Mutating a minibinder against a FAS1-like dehydratase domain

A histidine stands out in this binding site: its backbone pairs with a strand of the binder while a binder helix rests against it. It belongs to the target, a FAS1-like dehydratase domain-containing protein from unclassified Desulfosporosinus.

Target sequence, possibly a single domain of the protein: MIGKDLIGRESKPVRVKIEADVVRRFAETVGIPFENRVPPTFFGTFMKGSIEGVDLFQPGTIHGEQKFVYFQSVSIGDNIVYTRRIKDVFERSGKVGKMTFVIVETTGCNHAGEQVFSMSSTVIFSDHRDEI

Starting minibinder, 64 residues: MPITYRYRGARRFRDDALDPLLALNVVLSAAAAGRRNVTLNDSDVPRRPSRRRYRRFRRIIGRD

The two are predicted to dock like this:
């Protein structure tokens, strides 16, 4: 039930304290050394924040473009607040039928209200599921 | 100056939306160390992470 009427909807703010053990586990999971630093891609784990009327994580969805923009570094122990929103919704006709594209933007700020990151994710919904 | 990482592809995955996100994070983290602008295509991103990496990633993001 994804339509253009969802454009502009926002999640409630999500508050996260950056914990060393979580960053360490992320670094292990993605195969980089943990150097007491927050790697920029760590913000890709900020996926909480429900948007009313849409479930972006249902099985069978397609993940398209992903973009990260990092405006300043953050430190372990910092508090970040992020909000997610539907930036755009559009349809394309493809080989297997209609596909609905949803552009989700996530923006995060530090405790001083300064923007530290922005990210954009494309999630694609299909009328029928692909088979291998 | 902002650091920009971009994946410019589309992948169909059978499980859920988390598979491509983990694969993208693995590649971006390894490729982007020390660089300010990185663009990756589908061929640069592993198709699917191991079950262990997938479970670890889901635990990190708090989705079960």
């Amino acid at each position: 039930m994804i339509g253009k009427d969802l454009i502009g909807r926002e999640s409630k703010p999500v508050r996260v304290k950056i914990e060393a053990d979580v960053v360490r586990r992320f670094a292990e999971t993605v195969g980089i050394p943990f150097e007491n630093r927050v790697p920029p891609t760590f913000f890709g784990t900020f996926m909480k924040g429900s948007i009313e009327g849409v479930d972006l994580f249902q099985p069978g969805t397609i993940h398209g473009e992903q973009k990260f923009v990092y405006f300043q570094s953050v430190s372990i122990g910092d508090n970040i607040v992020y909000t997610r929103r539907i930036k755009d919704v559009f349809e394309r006709s493809g080989k297997v039928g209609k596909m609905t594209f949803v552009i989700v933007e996530t923006t995060g700020c530090n405790h001083a209200g300064e923007q530290v990151f922005s990210m954009s994710s494309t999630v694609i919904f299909s009328d029928h599921r692909d088979e291998i | 100056m902002p650091i920009t990482y971009r994946y410019r592809g589309a992948r169909r995955f059978r499980d859920d939306a988390l598979d491509p996100l983990l694969a993208l994070n693995v590649v971006l983290s390894a490729a982007a160390a020390g660089r300010r602008n990185v663009t990756l295509n589908d061929s640069d991103v592993p198709r699917r992470p191991s079950r262990r990496r997938y479970r670890r990633f889901r635990r990190i993001i708090g989705r079960d």

All structures and outcomes here come from comparing computer-predicted interfaces, and none is measured.

The histidine is target H63. The binder's two strands meet target residues from I62 to Y70, while its two helices cover a largely nonpolar surface that includes target F26, V30, M47 and F68. Each mutant is made from and compared with the template, meaning the best design so far. Mutations are always in the binder.

1. F13→R, V26→I and I61→T give a predicted loss. In the template, F13 on strand 2 grazes target G60 and T61, V26 on helix 1 meets target V30, and I61 on helix 2 lies against target T45 and M47. Polar threonine may suit that methionine poorly, but the mutant cannot be placed reliably, so the cause stays open.

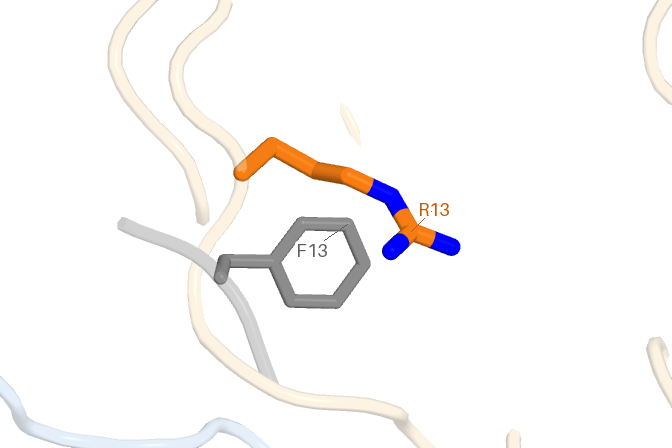
F13→R, with the old side chain gray and the new one orange; target residues, blue in close-ups, are too distant to appear here. In every panel, a dashed line is a polar contact in that particular model; the text counts only contacts that most of the models share.

2. With L24→I and N25→Y, both on helix 1, the design is predicted to bind worse. Template L24 touches target Q66, and N25 sits loosely near target F26, V30, T41, G44 and F68. The mutant has no dependable bound structure, so contacts cannot explain the result. The starting design remains the template.

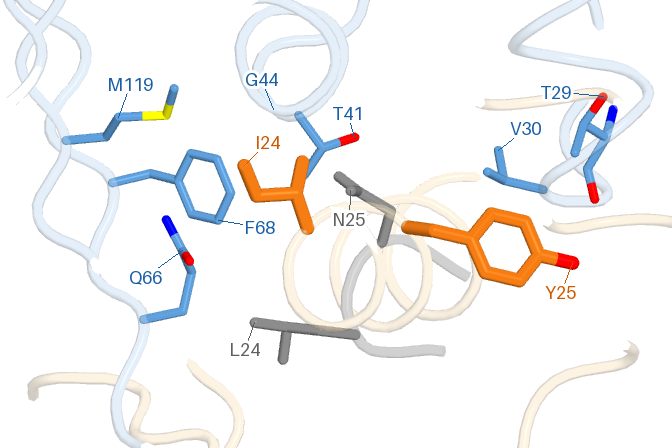
L24→I and N25→Y overlaid on the earlier pose, near target T41, G44, Q66 and F68.

3. P2→V and L28→V also bring a predicted loss. Template P2, in the opening loop, rests on target F71, and L28 on helix 1 rests on target F68. The shorter valine at 28 might fall short of that ring, though the mutant's position is too uncertain to check.

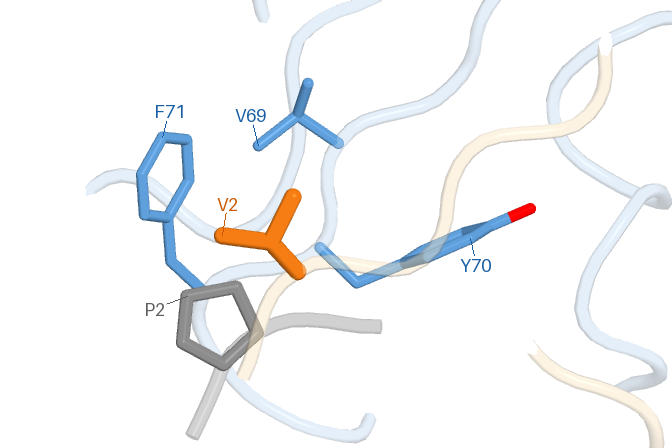
P2→V beside target V69, Y70 and F71.

4. The mutant with Y7→W and L24→I is predicted to bind better and becomes the template. On strand 1, W7 keeps the backbone hydrogen bond with target Q66 and the contact with G64, but gives up tyrosine's packing against target E65 and Q66. I24 meets target Q66 as leucine does. Elsewhere, binder P2 gains target V69 and binder R6 gains target E65. Strand 1 may be seated better, though neither mutation can be credited alone.

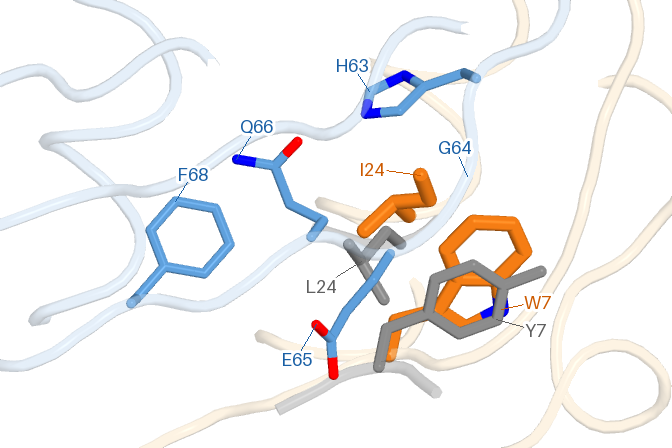
Y7→W and L24→I with target H63, G64, E65, Q66 and F68.

5. F13→R, N25→Y and A30→K yield a predicted gain, and all are carried forward. R13 retains backbone pairing with target G60 and T61. It loses phenylalanine's packing on target F57 and H63, but hydrogen-bonds to target H63 and the L56 backbone and touches V123. Y25 fills space that asparagine leaves open, fitting against target G44, M47, Q66 and F68 and hydrogen-bonding to the G44 backbone. K30, on helix 1, reaches target G31.

Binder W7 and L18 also pick up target H63 and M47 respectively, while binder I3 and Y5 shed some packing. Better filling and new polar bonds plausibly outweigh that cost. R13 and Y25 each appear in an earlier rejected mutant, so the accompanying residues seem to matter.

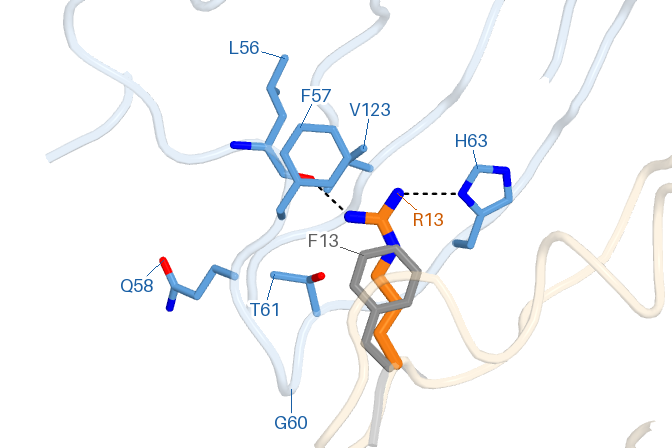
F13→R among target L56, F57, G60, T61, H63 and V123.

6. S29→Y with R53→S produces a large predicted loss. Template S29, on helix 1, tucks against target V30 and I32 and hydrogen-bonds to T41. R53, on helix 2, bonds to the backbone of target T29. No reliable complex emerges, but tyrosine may be too bulky for the first site and serine too short for the second.

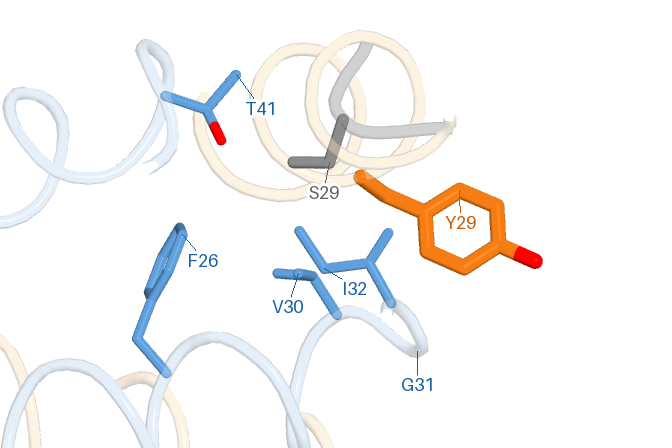
S29→Y overlaid on the earlier pose, near target V30, I32 and T41.

7. A17→G and V27→A give a predicted gain and enter the template. In the loop before helix 1, A17 leans on target F57, whereas G17 only brushes target F57 and P59. Position 27 has no steady target contact either way. New packing appears elsewhere, with binder I3, R12 and R13 meeting target Y70, G60 and H63 respectively. The effect looks indirect, perhaps a resettling of the strands.

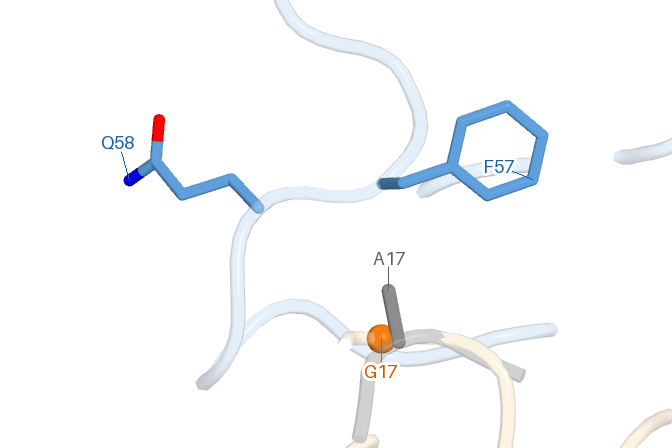
A17→G next to target F57 and Q58.

8. Carrying K30→Y and R53→T, the binder is predicted to bind worse. Y30 loses lysine's contact with target G31 and merely skims I32. T53 touches target T29 without arginine's hydrogen bond to its backbone, and binder P2 slips off target V69. Either mutation could be responsible, and neither is kept.

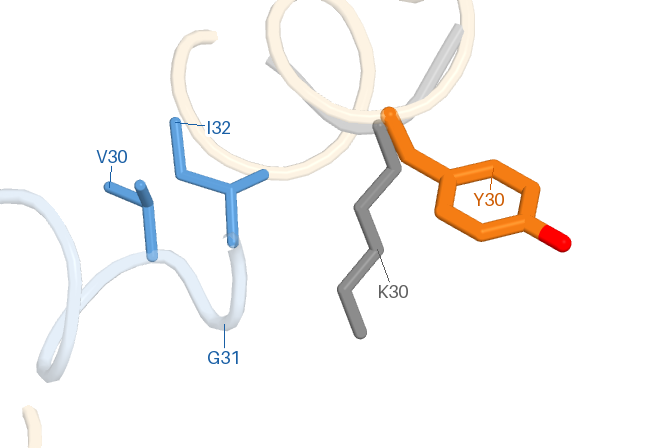
K30→Y with target V30, G31 and I32.

9. Y25→R and V26→I result in a predicted loss. R25 keeps the hydrogen bond to target G44 and the packing on G44 and F68, but lets go of target M47 and Q66. I26 meets target V30 as valine does, and binder Y5 gains target T41. The likeliest reading is that a flexible, charged chain fills this partly nonpolar hollow less well than a ring.

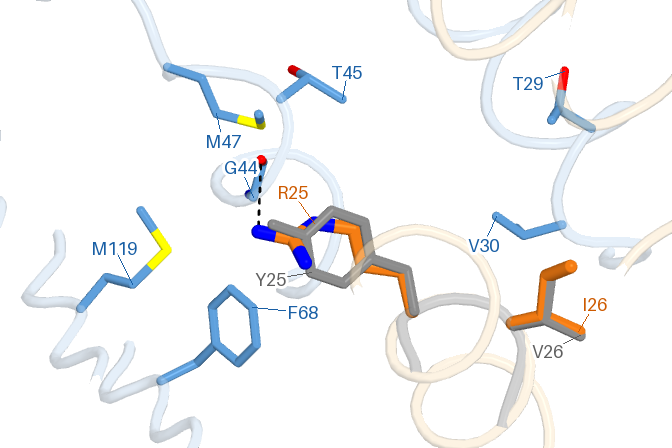
Y25→R and V26→I near target V30, G44, M47 and F68.

10. The R12→F, R14→Y mutant is predicted to bind worse. On strand 2, R12 lies along target G60 and I62 and hydrogen-bonds to the G60 backbone. F12 cannot donate that bond and hardly reaches the strand. In the following loop, Y14 loses arginine's faint contact with target P59. Position 12 gives up more, making it the more probable cause.

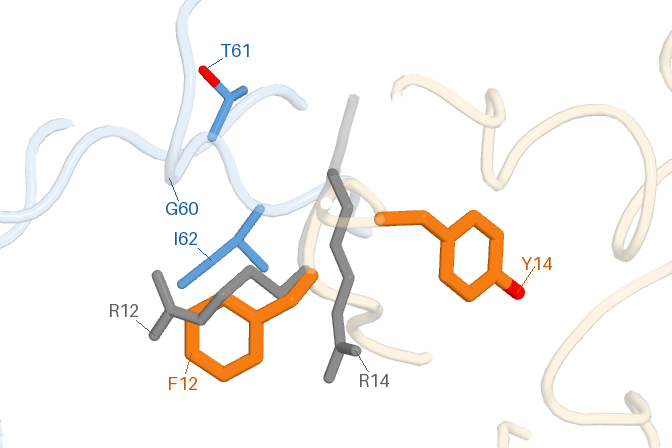
R12→F and R14→Y beside target G60, T61 and I62.

11. For I3→F with K30→I, the predicted loss is large. Template I3, on strand 1, both packs against target Y70 and pairs with its backbone, while K30 touches target G31. A ring at 3 might disturb the strand pairing, but without a trustworthy pose the two mutations cannot be separated.

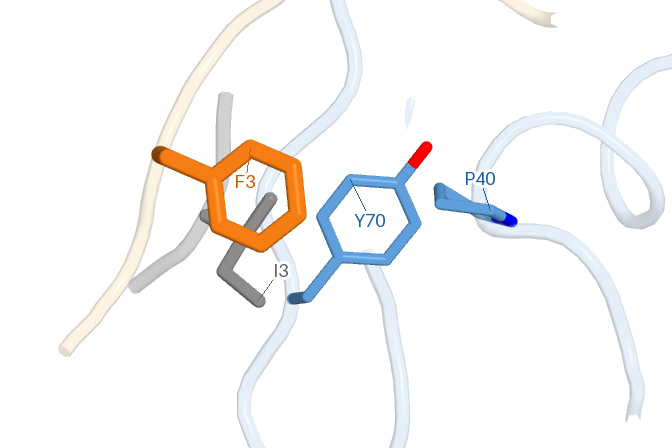
I3→F with target P40 and Y70.

12. With Y5→R, A10→E and F57→L, the design is predicted to bind far worse. In the template, Y5 on strand 1 covers target P40 and F68 and pairs with the F68 backbone. Loop residue A10 grazes target I62 and H63, and binder F57 on helix 2 lies against target M47. Removing aromatic rings from nonpolar partners is a plausible cause, although the mutant's placement is unresolved.

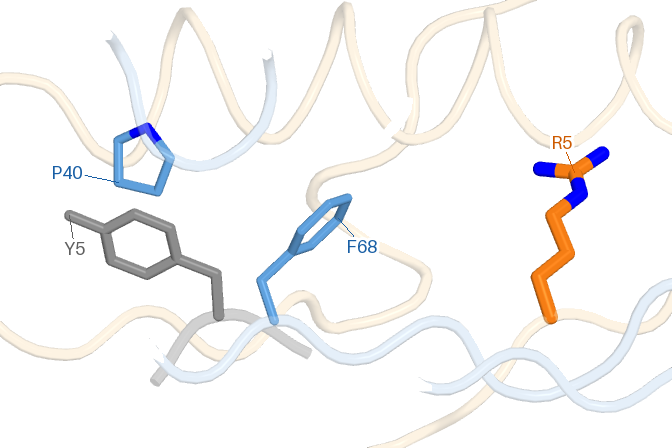
Y5→R overlaid on the earlier pose, beside target P40 and F68.

13. Y25→F and R53→Q leave predicted binding about the same, and the template stands. F25 lacks the hydrogen bond to target G44 but still fits against G44, M47, Q66 and F68. Q53 preserves the bond to the target T29 backbone, while binder R12 loses target I62. Unless the effects cancel, this suggests that the ring matters more than the hydroxyl at 25, and a hydrogen-bond donor more than a charge at 53.

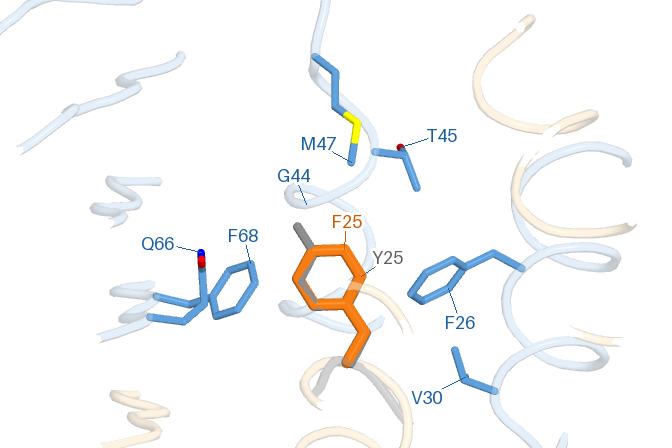
Y25→F among target G44, M47, Q66 and F68.

14. G9→E, V26→A and F57→Y lead to a large predicted loss. Template G9 lies in the turn between the strands, just touching target H63, G64 and E65. Binder V26 and F57 meet target V30 and M47. The mutant finds no convincing pose. Glutamate could strain the turn or repel target E65, alanine could leave a gap, and the new hydroxyl could be awkward to bury.

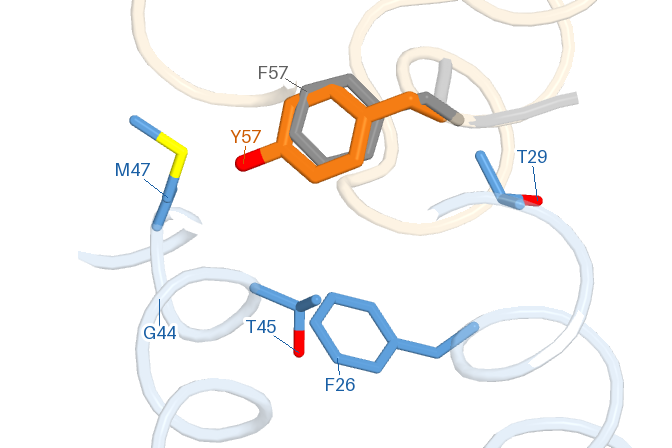
Binder F57→Y near target F26, T29, T45 and M47.

15. The mutant with V26→I and A33→R is predicted to bind better and takes over as the template. I26 keeps the contact with target V30. In the loop after helix 1, A33 has no steady partner, whereas R33 stretches along target I32 and P33 and forms a salt bridge with E35. This extension of the interface probably explains the gain, though R33 is not tested alone.

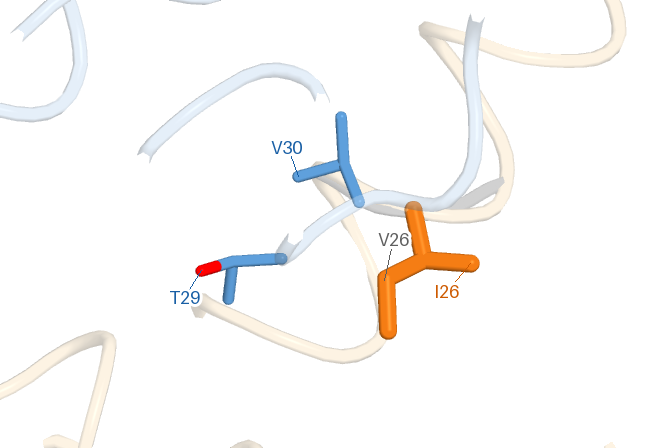
V26→I beside target T29 and V30.

16. R14→D and L21→Y make no appreciable difference to predicted binding and are not adopted. D14, like arginine, stays at the fringe near target P59. On helix 1, Y21 keeps leucine's contacts with target M47 and H63 and adds target F57. There seems to be room for a ring, without an evident benefit.

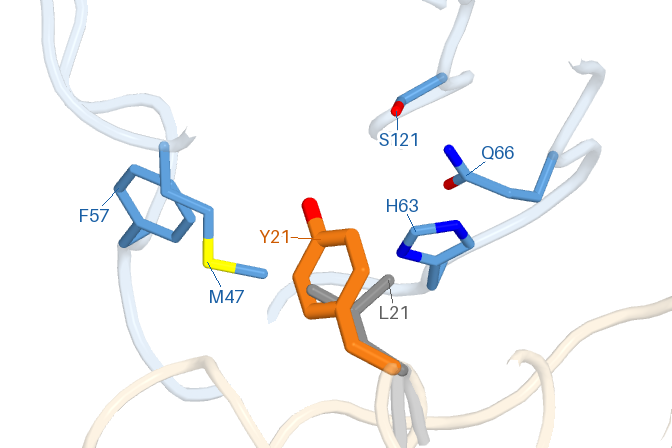
L21→Y with target M47, F57 and H63.

17. R6→Q and F57→V amount to a predicted loss. On strand 1, Q6 still touches target K67 and relieves the like-charge pairing there, but forfeits the salt bridge with target E65. Binder V57 no longer reaches target M47 and only skims T29. Other contacts shift: binder R8 takes over the bridge to target E65, while binder Y5, P20 and L22 lose packing on target F68, H63 and T29 respectively. With the bridge replaced, lost packing may be the greater cost.

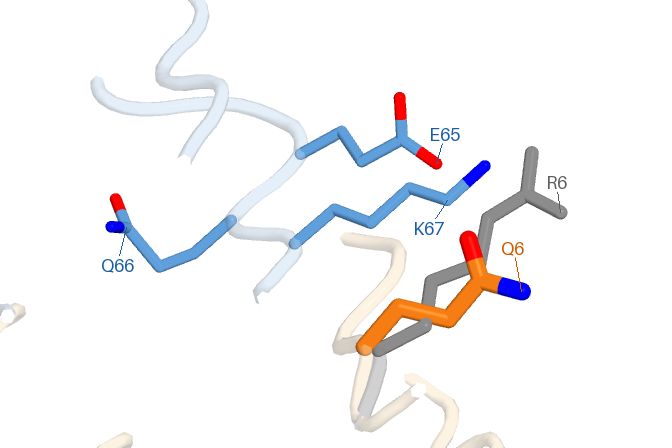
R6→Q alongside target E65, Q66 and K67.

18. With R13→V and I60→W, the binder is predicted to bind worse. V13 maintains the backbone pairing and touches target P59 and T61, but loses the hydrogen bonds to target L56 and H63 and the packing on H63 and V123. On helix 2, W60 keeps target R25, F26 and T45 and adds V22 and F42. That broader coverage apparently fails to offset the missing arginine, though tryptophan may carry its own cost.

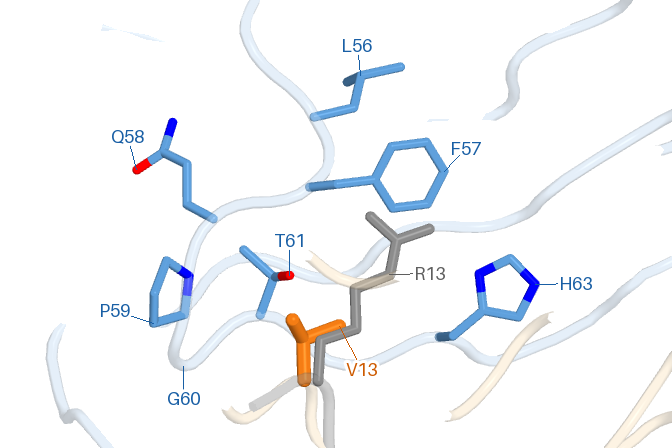
R13→V among target L56, P59, G60, T61 and H63.

The best design overall is mutant 15, predicted to bind far better than the start and modelled with a confident interface. It carries Y7→W, F13→R, A17→G, L24→I, N25→Y, V26→I, V27→A, A30→K and A33→R.

Final sequence: MPITYRWRGARRRRDDGLDPLLAIYIALSKAARGRRNVTLNDSDVPRRPSRRRYRRFRRIIGRD

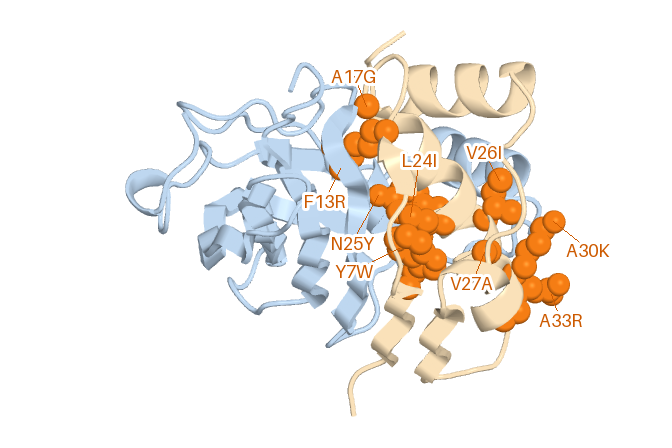
The final complex, with the target pale blue, the binder pale orange and side chains that differ from the start as orange spheres.

The predictions favor a binder that pairs its backbone with the target's strand from G60 to Y70, using binder positions 3, 5, 7, 11 and 13. Along that pairing, the best design has isoleucine at 3 and aromatic rings at 5 and 7. Its arginines at 12 and 13 reach the target's backbone and H63, and those at 6 and 33 reach target E65 and E35.

On the helices, the predictions favor aromatic side chains around target M47: tyrosine or phenylalanine at binder 25, and phenylalanine at binder 57. Nonpolar residues at binder 21, 24, 26, 28, 60 and 61 complete that face, alongside a small polar residue at 29 and a long hydrogen-bond donor at 53.

They disfavor a charge at 25, bulk at 29, short side chains at 53, hydrophobic replacements for binder R12, R13 or K30, and substitutions of binder F57. Every mutant combines several mutations, so each of these single-position preferences remains an inference.